# A nanobody against a Micromonospora carrier domain

The target, a carrier domain-containing protein from Micromonospora: MDDIERAIHDFIADVLLEGEDISFDERTPLLEHRLIDSLNVEELIAFVESTYSITLSDWPHSKWETIQNMAGLIRAHSPTISGGRHAQNRRHA

The starting nanobody (VHH): EVQLVESGGGLVQTGDSLRLSCAASGSISIFDKAAWFRQAPGKQRELVARVKFDGSKFYADFAKVRFTISRDTAKQTVYLQMSSLRPEDTAVYYCAVDDDEEAYWGQGTQVTVSS

This is the structural model for those sequences.
Amino acid sequence: MDDIERAIHDFIADVLLEGEDISFDERTPLLEHRLIDSLNVEELIAFVESTYSITLSDWPHSKWETIQNMAGLIRAHSPTISGGRHAQNRRHA
Amino acid sequence: EVQLVESGGGLVQTGDSLRLSCAASGSISIFDKAAWFRQAPGKQRELVARVKFDGSKFYADFAKVRFTISRDTAKQTVYLQMSSLRPEDTAVYYCAVDDDEEAYWGQGTQVTVSS
Repeated sequence: MDDIERAIHDFIADVLLEGEDISFDERTPLLEHRLIDSLNVEELIAFVESTYSITLSDWPHSKWETIQNMAGLIRAHSPTISGGRHAQNRRHA
Repeated sequence: EVQLVESGGGLVQTGDSLRLSCAASGSISIFDKAAWFRQAPGKQRELVARVKFDGSKFYADFAKVRFTISRDTAKQTVYLQMSSLRPEDTAVYYCAVDDDEEAYWGQGTQVTVSS
């Protein structure tokens, strides 16, 4: 798992599942397999949107059903993920 | 049909306390989880606290010291006791409940904290 996928995985494991011994990975369908419930989904949306400055509601749930899917949307659309390149440019100015 | 009604919001001063209430009505008899979220102007909605049917509680970091979530299962009511309020706590506060199949939301109650 990359760092975005790990951050989301750890949030689900620690905050939503509260340390229950439940096995899942970045490819596990979260709602379809009922890993998390509807309230957990709202908490997950809030975490992702505030952390990465994207709006998940712009996409149907099927586009972010897994951690891997969510991380893909984040990498493609989050301004905070490209911040390192802006910081490097400012150093040369 | 399930209806959630938040109350207890209002305009208060820095340092004041407020107790928010979320009353469930309609056909819901027992809910597994209840939570409070908040949304400040221009910001994304964020979790404040969650309480489960067994009484276990979770708090966002900003809420751990100053806020207490509780529930009264006989009244199907969830509370958020807020103390030492600060201007940055200004937001619409929403309650949400989960009945094992769906999440239900209230309309929100405004909390405004002036300096």

Residues are numbered sequentially along each chain, not by an antibody scheme. All structures and outcomes here are computed rather than measured, so the predicted effects may be mistaken.

The site is largely helical and acidic. Target L39 lies against binder K33, A35, F37 and D98, with target D37 and S38 alongside. The nanobody's CDR2 meets target V15, E18 and E43, while its framework covers target E42 and reaches E49 and S50. The starting design is the first lead, and each candidate is built on the current lead and compared with it.

## CDR3 at target S38 and CDR2 at target V15

The first candidate carries E102I, at a CDR3 glutamate that only grazes target S38. Predicted binding is unchanged, and the lead stays. Isoleucine makes the same marginal contact, suggesting that neither charge nor hydrophobicity matters much here.

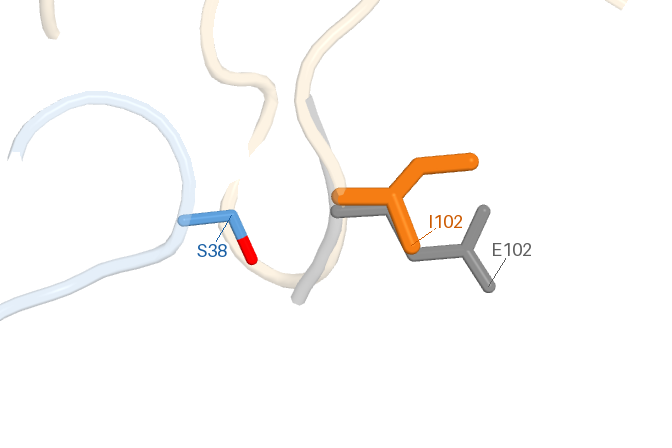
E102I beside target S38, with the old side chain in gray, the new one in orange and target residues in blue. Here and below, any dashes link polar atoms that lie close in one sampled model; a bond that most other predictions lack is treated as absent in the text.

In F58Y+E101D, the CDR2 phenylalanine being replaced rests on target V15, and the CDR3 glutamate hydrogen-bonds to target S38 through its backbone. Predicted binding is improved, and this becomes the current lead. Y58 keeps the V15 contact, while D101 adds hydrogen bonds to the backbone and side chain of S38. The shorter acid may fit the serine better, although either substitution could be responsible.

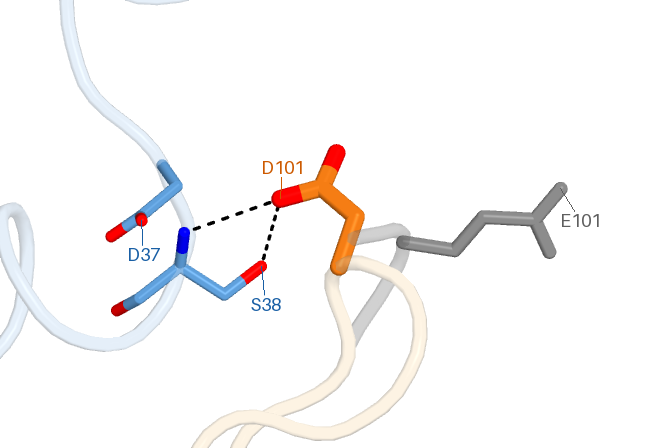
E101D with target D37 and S38.

Y58D+D101N revisits the same residues, the ring against target V15 and the acid bonded to S38. Predicted affinity decreases sharply. D58 gives up V15 and sits near target E18, a like charge. N101 moves to target L31 and R34, and binder K33 and A35 lose hold of L39. Repulsion and the loss of nonpolar contact plausibly contribute.

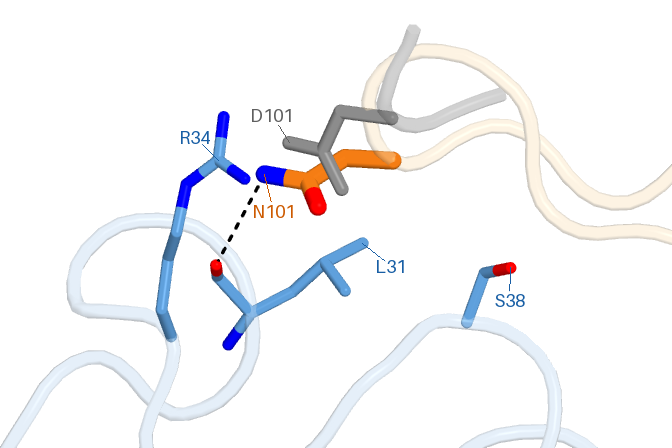
D101N with target L31, R34 and S38, the old binder overlaid on the new pose.

## Around target D37, E18 and E43

K33Q+R50N+D98W replaces three charged residues. CDR1's K33 forms a salt bridge with target D37, touches L39 and hydrogen-bonds to N40. CDR2's R50 pairs with target E18 and E43 and bonds to the V15 backbone, while CDR3's D98 touches L39 close to D37. The combination is predicted to be severely damaging. No reliable binding geometry emerges, so the cause cannot be located, though the candidate both sheds positive charge and adds considerable bulk.

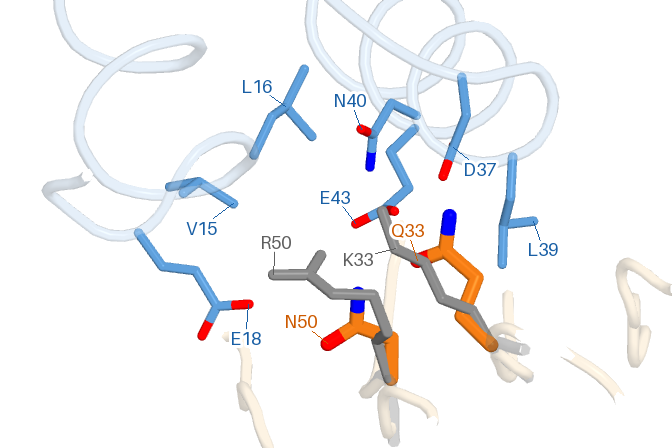
K33Q and R50N overlaid on the earlier design's pose, with target V15, L16, E18, D37, L39, N40 and E43.

Next, Y58A+D98F+D101E alters the binder's contacts with target V15, L39 and S38, respectively. It ranks far lower. A58 makes no lasting contact, F98 spreads across target S38, L39 and E42, and E101 turns to target R34. Binder A35 also loses L39, which suggests that the ring displaces its neighbors, but the three effects cannot be separated.

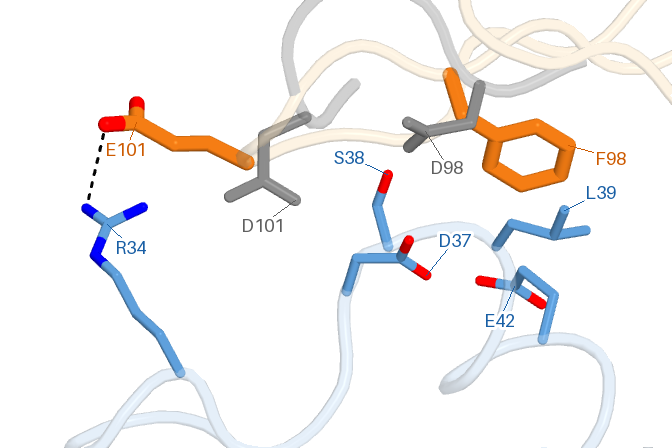
D98F and D101E with target R34, D37, S38, L39 and E42.

Y58V on its own exchanges the ring against target V15 for a small branched side chain. The substitution is predicted to be tolerated, without gain, and Y58 stays. Valine leans on target E18 instead, so an aromatic residue appears dispensable here.

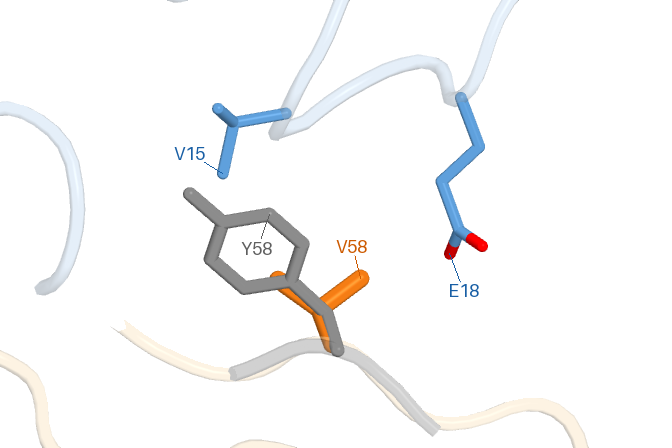
Y58V with target V15 and E18.

D101S+E102Q removes two CDR3 acids, one hydrogen-bonded to target S38 and the other at its fringe. Predicted binding is reduced. S101 retains only the bond made by its own backbone, and Q102 remains peripheral. Since position 102 has already accepted isoleucine, the loss of aspartate's extra bonds is the likelier cause.

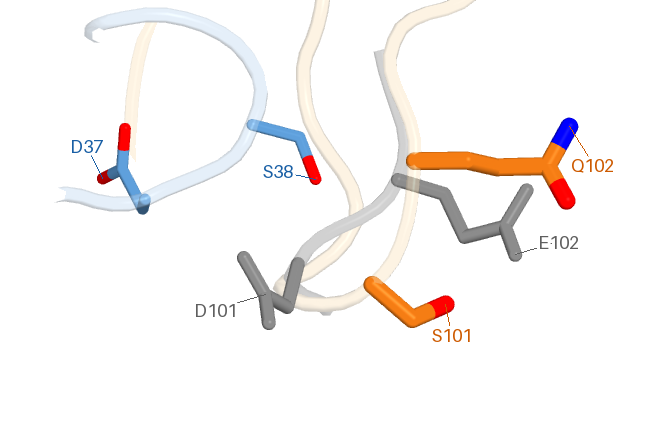
D101S and E102Q with target D37 and S38.

R50F+D101Q replaces the arginine that bridges target E18 and E43 together with the aspartate at S38. This pair is expected to reduce affinity greatly, and the complex can no longer be modelled with confidence. Phenylalanine offers no side-chain hydrogen bonds to an acidic patch, which may be part of the reason, but D101Q could also contribute.

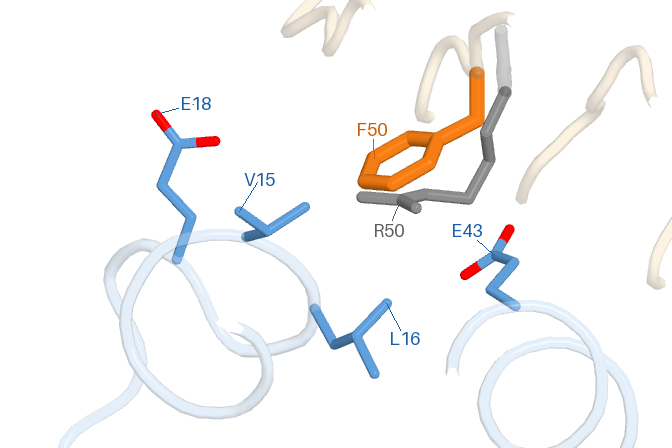
R50F with target V15, L16, E18 and E43.

## The surface facing target L39

A35I+D98E enlarges two residues, in CDR1 and CDR3, that both touch target L39. The candidate ranks lower. I35 extends to target E43, which binder L47 no longer contacts, and E98 presses against target D37 while still carrying the same charge. Binder D101 also loses its backbone bond to S38. Crowding, repulsion or both may be at work.

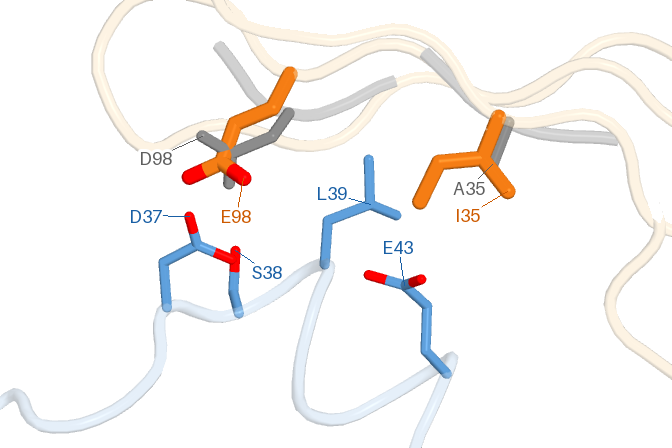
A35I and D98E with target D37, S38, L39 and E43.

A96V adds bulk to a CDR3 alanine just within reach of target L39. Predicted affinity holds steady, and the alanine is retained. Valine makes fuller contact with L39, evidently without a net benefit.

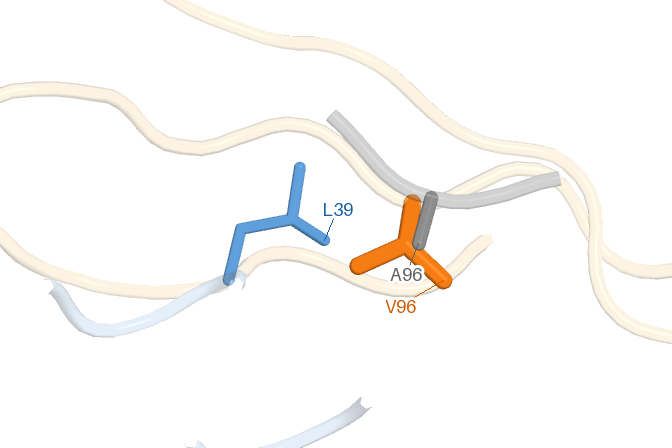
A96V beside target L39.

D98L changes the aspartate that lies against target L39 and near the negative charge of D37. It is predicted to be advantageous and becomes the current lead. Leucine contacts both residues, probably relieving repulsion while giving L39 a nonpolar partner. The gain comes even though binder D101 loses its bond to the S38 side chain and K33 fits less closely against D37.

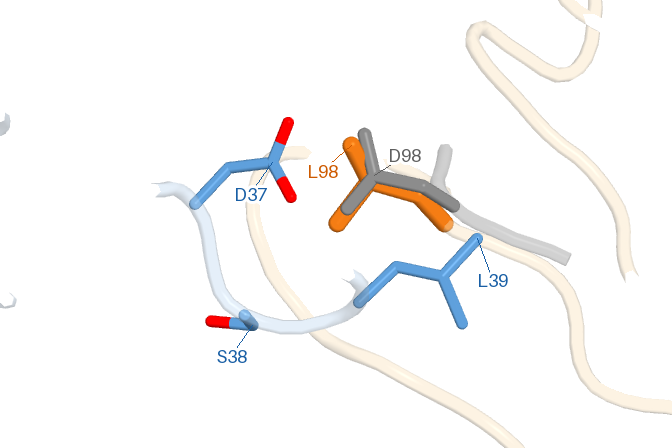
D98L with target D37, S38 and L39.

L98F then puts a ring in place of that leucine against target D37 and L39. Predicted affinity falls steeply. Phenylalanine shifts from D37 to S38, and the hydrogen bonds from binder K33 to target N40 and from the D101 backbone to S38 disappear. Hydrophobicity alone is therefore insufficient, and the larger, rigid ring probably fits this space poorly.

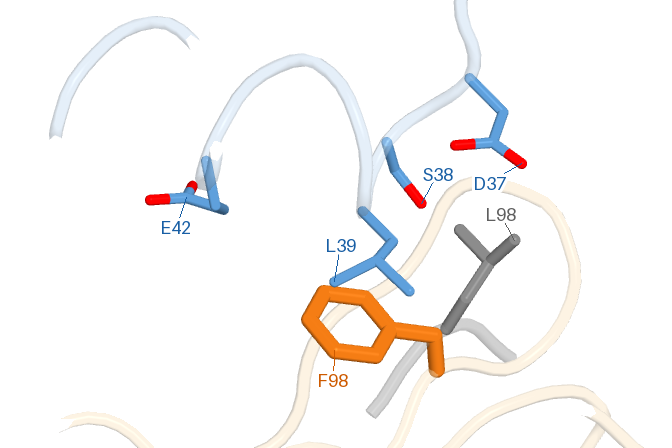
L98F with target D37, S38, L39 and E42.

A34G+E102D shortens a CDR1 residue that brushes target L39 and the CDR3 residue that brushes S38. Predicted binding is unchanged, so neither is adopted. G34 loses steady contact and D102 stays at the margin. The bond from binder K33 to target N40 also goes, suggesting that it is not essential.

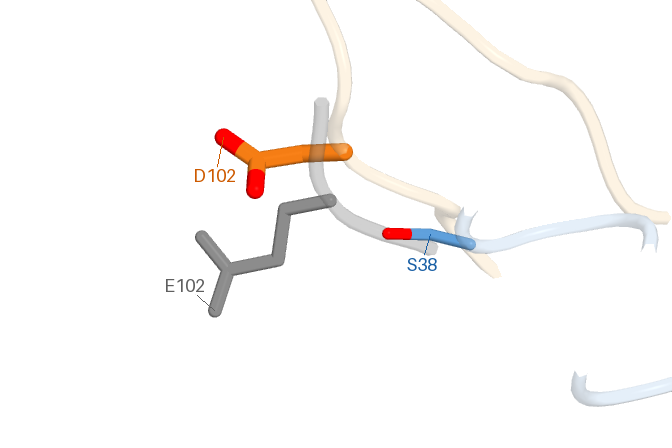
E102D beside target S38.

A35L+A96G enlarges one alanine touching target L39 and trims another that scarcely reaches it. This is expected to reduce affinity. Like isoleucine before it, L35 extends to target E43 while binder L47 loses that contact, and G96 remains marginal. The recurring pattern hints that position 35 has little spare room, although neither enlargement appears alone.

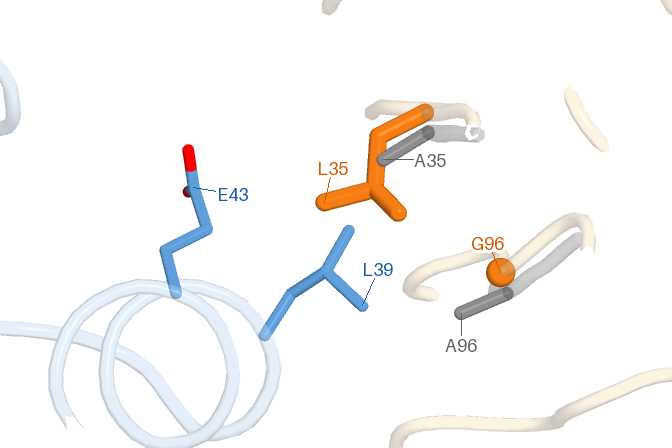
A35L and A96G with target L39 and E43.

## The rim from target D37 to F11

K33R keeps the positive charge of the lysine that pairs with target D37, touches L39 and hydrogen-bonds to N40. Predicted binding is reduced. Arginine preserves the D37 and L39 contacts but not the N40 bond, and binder Q44 slips away from target S50. Because the N40 bond has been lost before at no apparent cost, the contacts do not fully explain this result.

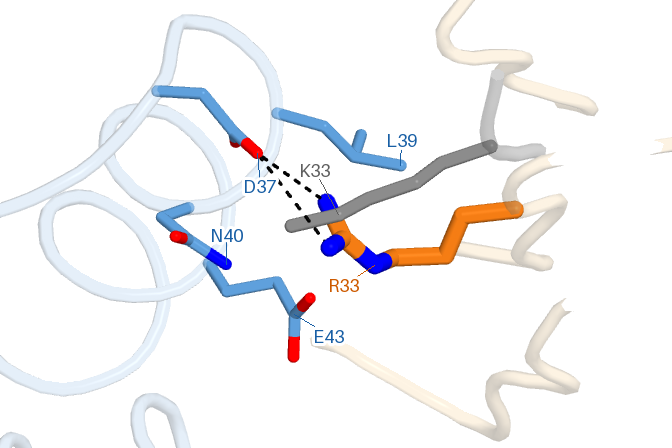
K33R with target D37, L39, N40 and E43.

R50N+Y58W+A103L changes the arginine paired with target E18 and E43, the tyrosine on V15, and a CDR3 alanine against S38. Predicted affinity increases, making this the current lead. N50 gives up the salt bridges but hydrogen-bonds to E43 and the V15 backbone. W58 stays on V15, and L103 covers both S38 and L39.

Elsewhere, binder F37 meets target L39, L47 reaches F11, and R45 pairs with E42, while K33 loses its N40 bond and D101 its backbone bond to S38. Broader nonpolar contact may explain the gain, though no single substitution can be credited. R50N was also part of an earlier, severely weakened prediction, so its companions matter.

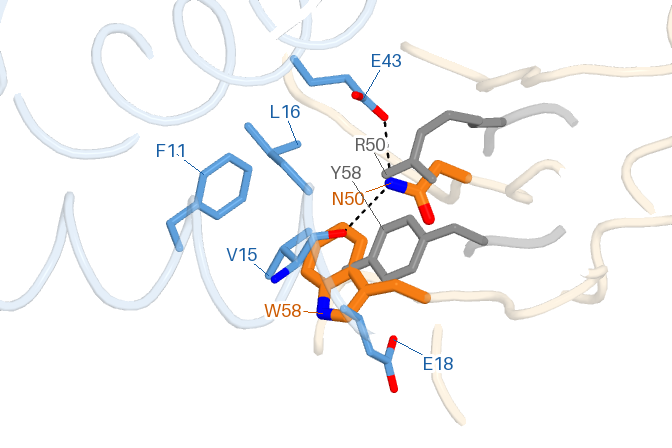
R50N and Y58W with target F11, V15, L16, E18 and E43.

N50S+A96N shortens the residue bonded to target E43 and the V15 backbone, and replaces the alanine at the edge of L39. The candidate ranks much lower. S50 keeps the E43 bond but loses V15, while N96 contacts L39 and binder F37 no longer does. Serine may be too short to span its two partners, and an amide may be a poor neighbor for the leucine.

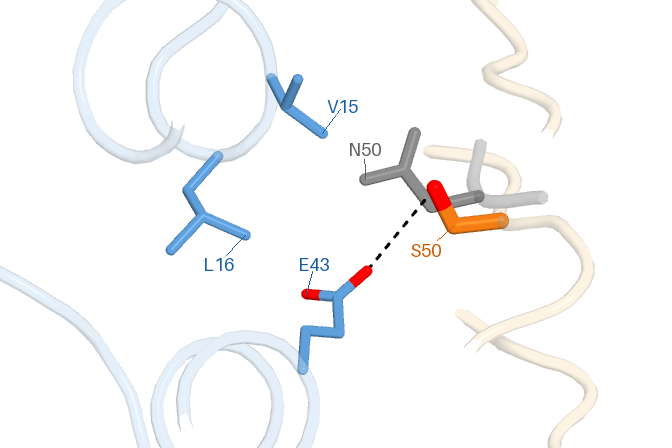
N50S with target V15, L16 and E43.

K33D+L98H alters the lysine paired with target D37 and the leucine against D37 and L39. Predicted binding is greatly reduced. D33 places a negative charge beside D37, and H98 keeps leucine's contacts with a more polar ring. Turning a salt bridge into repulsion is a likely cause, and the ring may add to it.

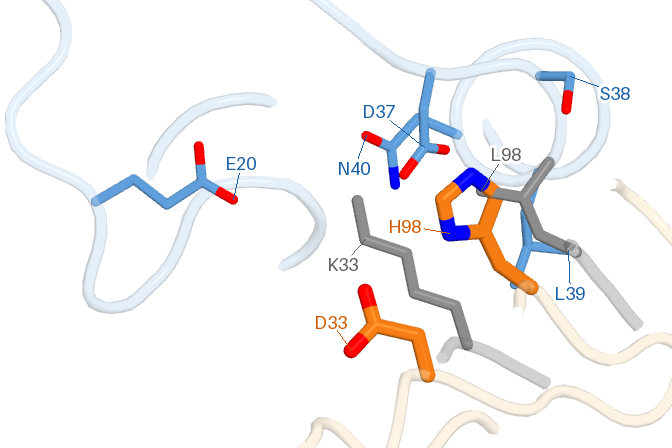
K33D and L98H with target E20, D37, S38, L39 and N40.

## The interface as a whole

The best design is the lead established by R50N+Y58W+A103L: EVQLVESGGGLVQTGDSLRLSCAASGSISIFDKAAWFRQAPGKQRELVANVKFDGSKWYADFAKVRFTISRDTAKQTVYLQMSSLRPEDTAVYYCAVLDDDELYWGQGTQVTVSS

It differs from the start by R50N+F58W+D98L+E101D+A103L. Its predicted binding is much improved, and its interface is modelled with confidence.

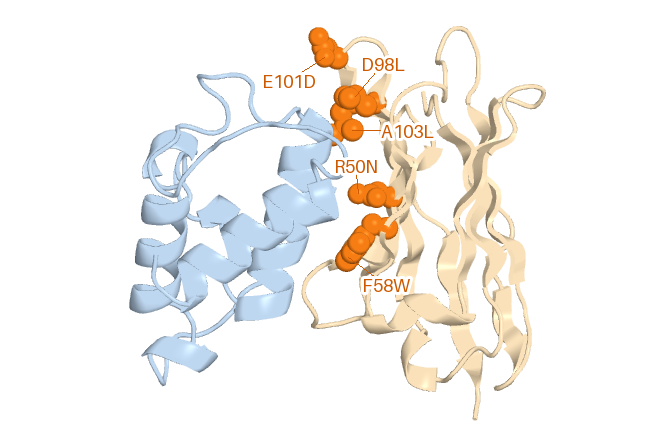
The final complex, with the target in pale blue, the binder in pale orange and side chains that differ from the start as orange spheres.

The predictions favor a close nonpolar fit around target L39, supplied by binder A35, F37, L98 and L103. Leucine at 98 is the clearest individual gain. Beside it, lysine at 33 is preferred for pairing with target D37, even over arginine. Aspartate is the best-supported choice at 101, although its early bonds to S38 do not persist.

In CDR2, the favored designs have a hydrogen-bond donor at 50 that reaches both target E43 and the V15 backbone, a hydrophobic residue at 58, and K52 paired with target E18. The unaltered framework completes the interface, with L47 against target F11 and E43, R45 and W105 at E42, and Q44 at E49, S50 and I54. Position 102 appears permissive.

The predictions argue against acids near target D37 or E18 and against a ring at binder position 98. More tentatively, they disfavor larger side chains at 35 and a polar residue at 96.